Client: What surface of the tail protein does this nanobody cover?

Consultant: It covers a largely hydrophobic patch of strand and helix residues, bordered by loops that carry charges. Everything said here about binding, structures and outcomes alike, comes from computed predictions rather than measurements.

Client: Here is the target: MAGKNQYDLSNFPYFQYKGRKSNEMGMRILKNMELVVPEPLFNVTDVDGLNRDVVMNRQKYADIDKNFPVRLFKDNEKHIAQSMREVVAWLYSEQEYSPVLFSAYDEYFYKGFPYGGAQALDENVNGLWVDFTIKFKMQPFIFRINGLDERPIRSGQVITNPEEFSSLPIVEFTIPPGSLVDAHFYINGRQFTFDVSSAGTGTFIIDSEDGIAYNKDTMVNVSSDVLITNESYSPFTLDPGRNEINYDGMTNVKITPNWRTLAV

And the starting nanobody, numbered sequentially rather than by an antibody scheme: DVQLVESGGGLVQPGGSLRLSCVASGFLFSLHSMGWVRQAPGKGLEWVSEISKIYLTYYADSVKGRFAISRDNAKNTLYLQMNRLKPEDTAVYYCARGEPRKGKYKYAGQGTQVTVSS

The two are predicted to dock like this:
């Protein structure tokens, strides 16, 4: 079967979304990625009698929009509108944060999805291509691909966060059969306690980003059995630089670091 | 609890194509890397292909350019499109959860037989 068009797009920059690459869908990215700095969020209050605002840091960032001007090339066997409908079905069939990878920036991935509709520029030179803009809603952090690697960790081991921002890890551990005593996990001395008498034994997952804990095999939610002491900010974090991991009452401990940094 | 059900194998002539499927259940499919391993008669398991939870794909040198792995997270299904099949591709193919290229995986299914002969 002949290809979709007369051009070889395999060497051009692309994005990947839900398992498909833009260049394989007949698209070329027309401009370098627009740099967008996520906005830090504050509560700002005007107080009578004070010659400045009272500013409360919400310790979070807003999602960003990423606009990608693209050119969709005509398939030799299809009207350009049919090619456009196939792209729209791929991009807009489901709207949920999903991995978005860019070939030009291949150490990291974004979490995002296309939204706001295809922003057609109505530029159609002899029906050979159409230009339009794809608008992605993106989370304000990007994640290292190697941060997805699950690592076995021994108590006392140090893991080093290579980024300047804290990450929210996934922690997997096993409570041995017959255990009736609480288990403990520490990152740089910050502790959580796992209530074994309530949660039982087996293998458990703590997902720090979603704030949920569950039994890996039964899928039973055990989030209420995780007690974090002395925390004014809830989730465990792997802070920039050195993180000493300690634990007791559990075995087969593994960490998925989810190394992240601010998107641009 | 983990169940992996492979299908799509069969007898095919050299140069032919097959598409393998693996339906997964008993775990959060979208949160795991998945892959294919195969076992030829009288040989050990050999990794074939892997797809990460962020859709990065990897192939053994013997199948690069001929095989294409994909996943449909909504259907909890892993696929392997096999083109230009050769007699040396004859094997039982198993769906694997994990990273078979790194030797860190589990398989649980019966596999699906692929036979390439004239």
């Amino acid at each position: 079967m002949a290809g979709k068009n007369q051009y070889d797009l395999s060497n051009f920059p692309y994005f990947q979304y839900k398992g498909r690459k833009s260049n394989e869908m007949g698209m070329r990215i027309l401009k370098n990625m627009e740099l967008v700095v996520p906005e830090p969020l504050f509560n700002v209050t005007d107080v009578d009698g004070l010659n400045r605002d009272v500013v409360m840091n919400r310790q979070k960032y807003a999602d960003i929009d990423k606009n990608f001007p693209v050119r969709l090339f005509k398939d030799n066997e299809k009207h350009i509108a049919q090619s456009m409908r196939e792209v729209v079905a791929w991009l807009y069939s489901e709207q949920e944060y999903s991995p978005v990878l860019f070939s030009a920036y291949d150490e990291y991935f974004y979490k995002g999805f296309p939204y706001g509709g295809a922003q057609a520029l109505d530029e159609n030179v002899n029906g050979l291509w159409v230009d339009f803009t794809i608008k992605f809603k993106m989370q304000p952090f990007i994640f290292r691909i190697n941060g997805l690697d699950e690592r076995p960790i021994r108590s006392g081991q140090v893991i080093t966060n290579p980024e300047e921002f804290s990450s929210l890890p996934i922690v997997e551990f096993t409570i041995p059969p017959g255990s009736l005593v609480d288990a403990h996990f520490y990152i740089n001395g910050r502790q959580f306690t796992f209530d074994v008498s309530s949660a039982g034994t087996g293998t458990f997952i703590i997902d720090s980003e979603d704030g949920i804990a569950y039994n890996k095999d039964t899928m039973v939610n055990v989030s209420s059995d995780v007690l974090i002491t002395n925390e004014s900010y809830s989730p465990f974090t792997l802070d920039p630089g050195r993180n000493e991991i300690n634990y007791d009452g559990m075995t087969n401990v593994k960490i998925t670091p989810n190394w992240r940094t601010l998107a641009v | 609890d983990v169940q992996l059900v492979e299908s799509g194998g069969g007898l095919v002539q050299p140069g032919g194509s097959l598409r393998l499927s693996c339906v997964a259940s008993g775990f959060l499919f979208s949160l795991h890397s998945m892959g294919w391993v195969r076992q030829a008669p009288g040989k050990g398991l050999e990794w074939v292909s892997e797809i990460s939870k962020i859709y990065l794909t990897y192939y053994a040198d013997s199948v690069k350019g001929r095989f294409a792995i994909s996943r449909d997270n909504a259907k909890n299904t892993l696929y392997l499109q096999m083109n230009r099949l050769k007699p040396e591709d004859t094997a039982v193919y198993y769906c694997a959860r994990g990273e078979p290229r790194k030797g860190k995986y589990k398989y649980a299914g019966q596999g699906t037989q692929v036979t390439v002969s004239s």

The first step changes the binder with L31M, K53F and Y55H. What happens?

Consultant: The calculation strongly disfavors it. In the starting design, binder L31 grazes target Y214, K53 rests on target L148, and Y55 lies against target K18 and G19, with a backbone hydrogen bond to Q16. The variant has no reliable placement, so no single replacement can be blamed. The start remains the template, the best design so far.

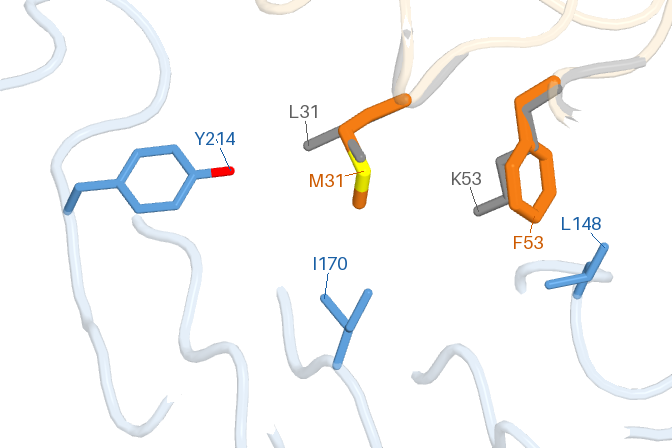
L31M and K53F, laid onto the earlier pose near target L148, I170 and Y214, with old side chains gray, new ones orange and target residues blue. These views use one predicted model apiece and draw its polar contacts as dashes; only those that persist from model to model count as bonds in the text.

Client: What about H32Y, L56E and K102E?

Consultant: They are predicted to destabilize the complex greatly, leaving no dependable pose. Binder H32 has no steady partner in the template, but L56 sits against target L101 and I145, and K102 forms a salt bridge with target D149. Plausibly, one glutamate brings charge onto a greasy surface while the other faces an acid.

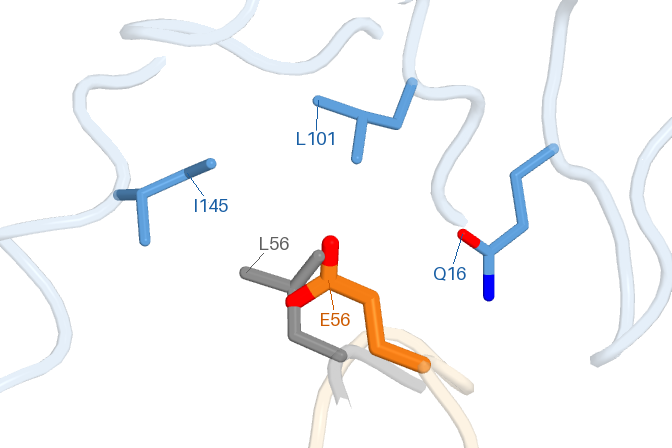
L56E beside target Q16, L101 and I145.

Client: And K102H alone?

Consultant: The calculation is indifferent, and the template stays. Histidine loses the salt bridge to target D149 and finds no steady substitute, while binder E99 no longer sits near that acid. Either the bridge is worth little, or relief from repulsion offsets its loss.

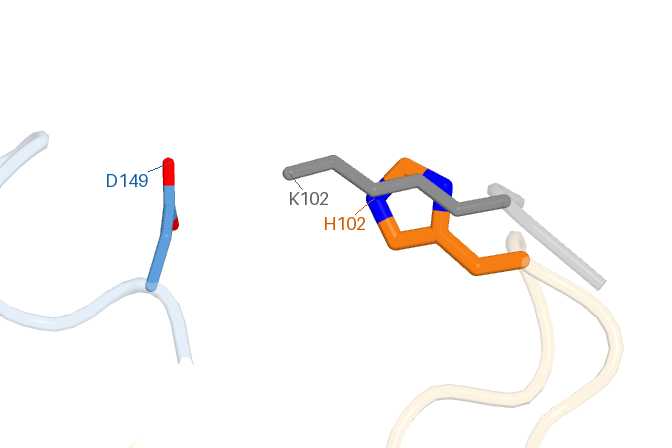
K102H beside target D149.

Client: How do L28K, K53V and L56E fare?

Consultant: This step is disfavored, with no trustworthy pose. It removes the leucines that touch target M219, L101 and I145. Putting charges against those nonpolar side chains is a likely cost, though the replacements are not separated here.

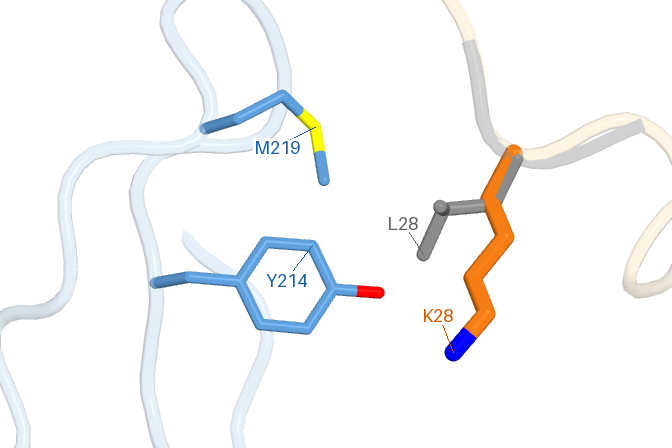
L28K, laid onto the earlier pose near target Y214 and M219.

Client: What does I54L do?

Consultant: It is predicted to destabilize the complex severely. Binder I54 nestles among target P99, F109, I145 and L148, and with leucine the nanobody cannot be placed with confidence. The two side chains are equal in size but branch at different carbons, which suggests that this pocket selects for shape as well as hydrophobicity.

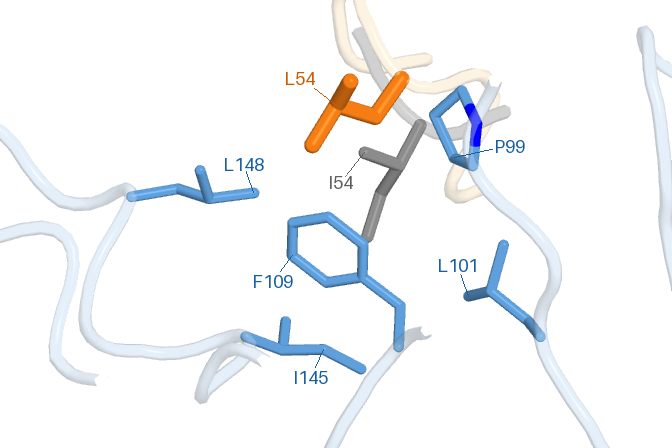
I54L among target P99, L101, F109, I145 and L148.

Client: And K53T with Y55R and E99Y?

Consultant: That combination is heavily disfavored, and no convincing arrangement emerges. Removing binder E99 might ease repulsion from target D149, but the step also replaces the side chains lying on target L148, K18 and G19. An arginine near K18 could add a repulsion of its own.

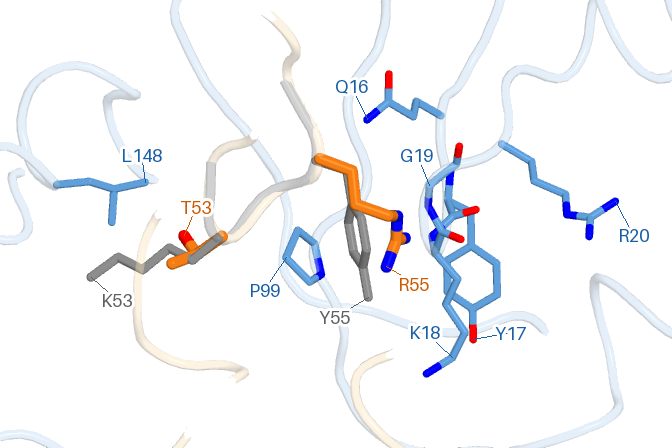
Y55R and K53T, laid onto the earlier pose near target Q16, Y17, K18, G19, R20, P99 and L148.

Client: What comes of S52N?

Consultant: It is predicted to stabilize the complex and enters the template. Neither serine nor asparagine touches the target steadily, so the contacts do not explain the gain.

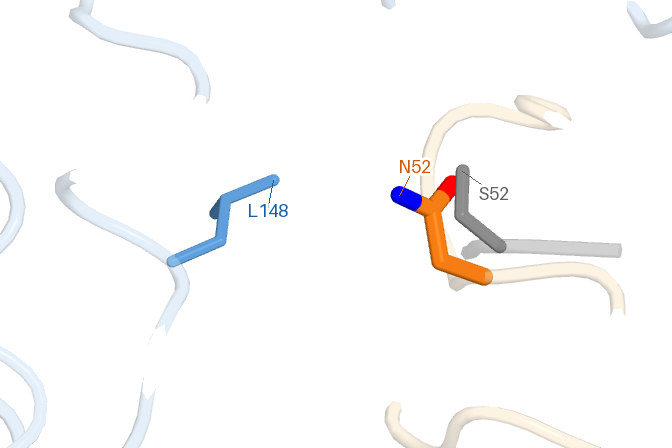
S52N, shown with target L148.

Client: On that template, what about L28P, L56E and K102T?

Consultant: The calculation disfavors them by a wide margin and settles on no clear pose. Template L28 lies against target Y214 and M219, and proline may distort its loop. The lysine that pairs with target D149 also goes. Every variant with L56E so far is disfavored, which casts suspicion on it, although it never appears alone.

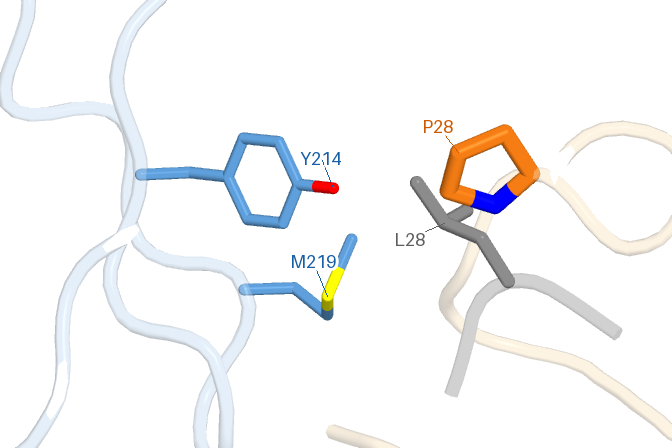
L28P beside target Y214 and M219.

Client: How does L31K do?

Consultant: It is favored and carried forward. Where leucine only brushes target Y214, lysine forms salt bridges with target D207 and D210. Trading a marginal contact for complementary charge probably explains the gain, despite the loss of a backbone hydrogen bond that the previous template makes between binder I54 and target Q16.

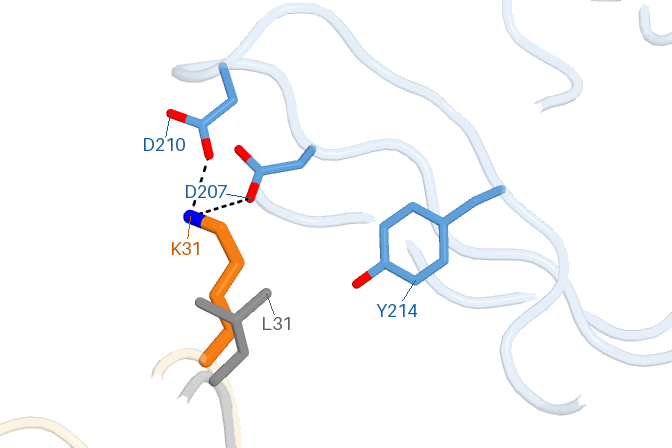
L31K beside target D207, D210 and Y214.

Client: And L28F, H32Y and K106D together?

Consultant: They are predicted to stabilize the complex, and all join the template. Binder F28 keeps leucine's partners, target Y214 and M219. Binder H32 only skims target I205, Y214 and K216, whereas Y32 settles against K216. Reversing the charge at binder position 106 swaps a salt bridge with target D217 for one with K216, and binder Y107 gains a hydrogen bond to D217. A closer fit to this target loop seems likely, but the credit belongs to the group.

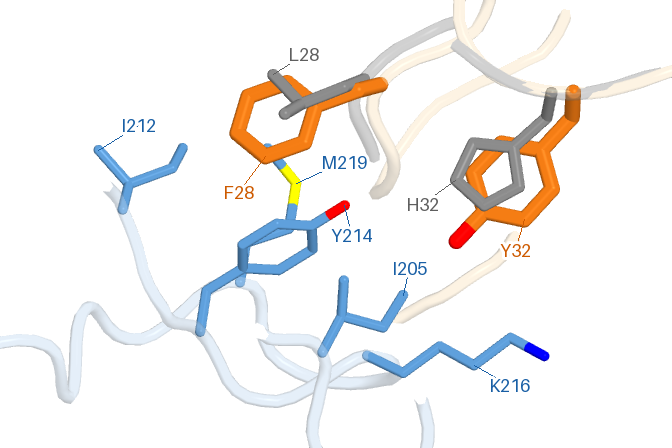
L28F and H32Y near target I205, I212, Y214, K216 and M219.

Client: What about K53V by itself?

Consultant: Predicted stability is essentially unchanged, so the template keeps K53. Valine leans on target L148 just as lysine does, suggesting that this contact needs only a stretch of hydrocarbon.

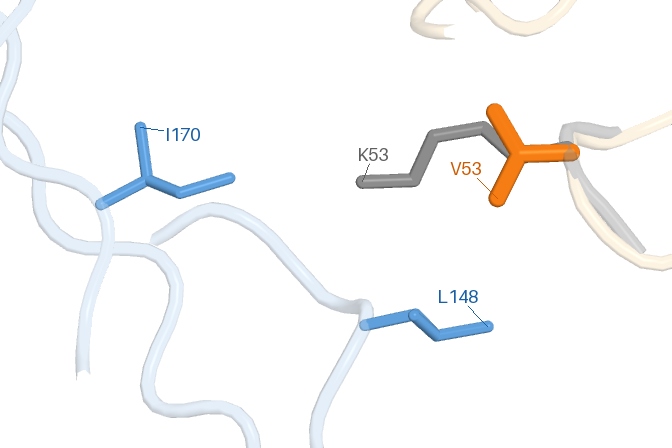
K53V near target L148 and I170.

Client: And L56W?

Consultant: Tryptophan is disfavored, and leucine stays. It still touches target L101 and I145, but binder Y55 loses its backbone hydrogen bond to target Q16. Target D149 also parts from both binder K102 and the like-charged E99. The larger ring may be nudging the nanobody out of position.

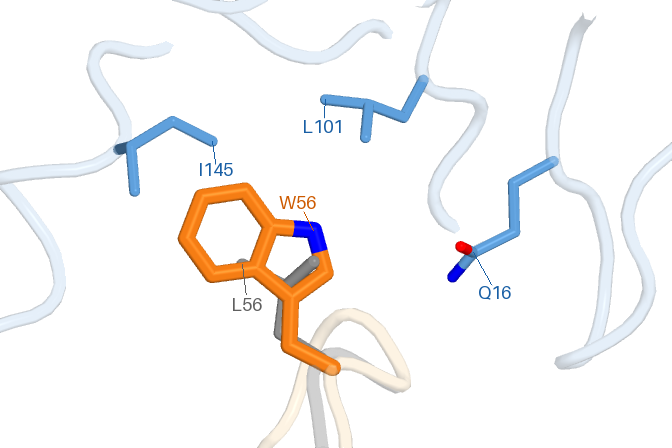
L56W beside target Q16, L101 and I145.

Client: What happens with F28L, I54Y and Y55G?

Consultant: They are predicted to destabilize the complex sharply, with no credible pose. Binder position 28 merely returns to a leucine tolerated earlier, so the others are likelier causes. In this template, both I54 and Y55 make backbone hydrogen bonds to target Q16. Tyrosine may overfill the pocket around position 54, while glycine removes the ring lying on target K18 and G19.

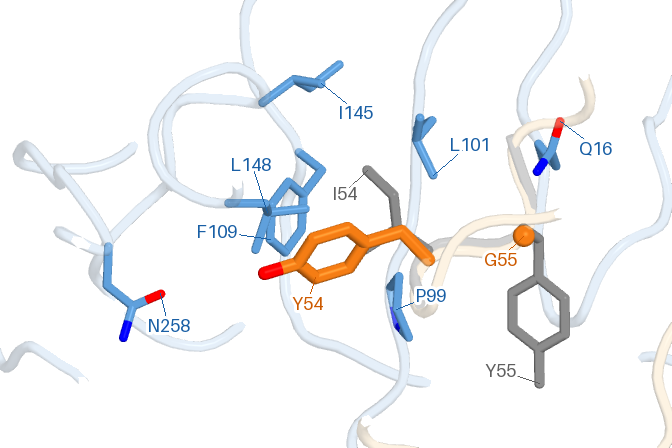
I54Y and Y55G, laid onto the earlier pose near target Q16, P99, L101, F109, I145, L148 and N258.

Client: And G26N?

Consultant: It is neutral in the calculation and is not kept. Either residue makes only glancing contact with target D217 and M219, as might be expected at the rim.

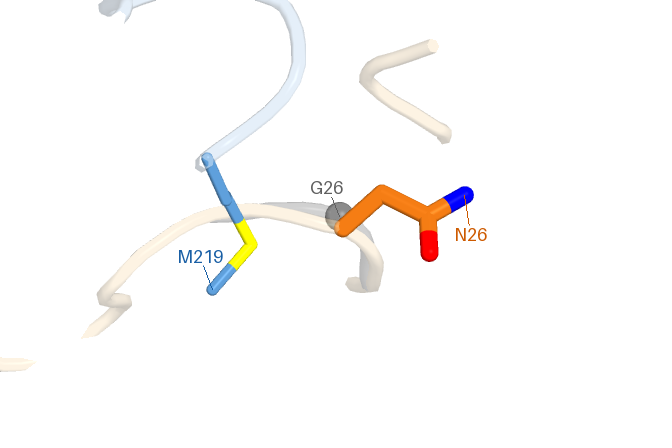
G26N near target M219.

Client: Which design ranks best overall?

Consultant: The one carrying L28F, L31K, H32Y, S52N and K106D. It is strongly favored over the start, though confidence in its predicted interface is only moderate. Its sequence is: DVQLVESGGGLVQPGGSLRLSCVASGFFFSKYSMGWVRQAPGKGLEWVSEINKIYLTYYADSVKGRFAISRDNAKNTLYLQMNRLKPEDTAVYYCARGEPRKGKYDYAGQGTQVTVSS

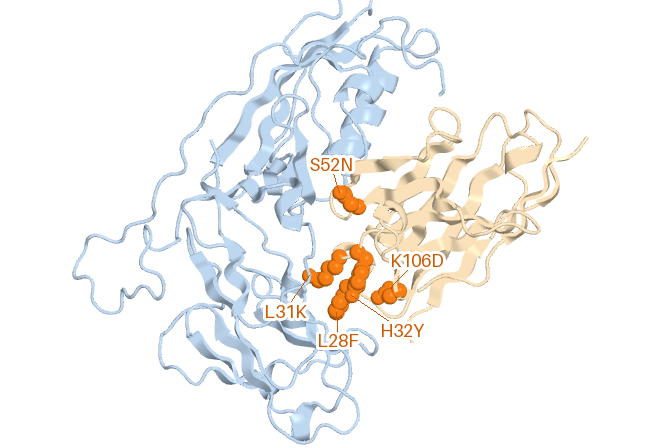
The final complex, with the target pale blue, the binder pale orange and side chains that differ from the start as orange spheres.

Client: So what does this target want from a binder?

Consultant: The predictions favor a closely fitted hydrophobic center: isoleucine at binder position 54 among target P99, F109, I145 and L148, and leucine at 56 against target L101 and I145. Binder Y55 also appears worth keeping, although it is never replaced alone.

Around that center, they favor lysine at 31 facing target D207 and D210 and, as a group, aromatics at 28 and 32 with aspartate at 106, covering target Y214, K216 and M219. Asparagine at 52 is favored for unclear reasons, while binder positions 26, 53 and 102 show some latitude. They argue against reshaping position 54, adding bulk at 56 and, less certainly, putting charge on the hydrophobic contacts at 28 and 56.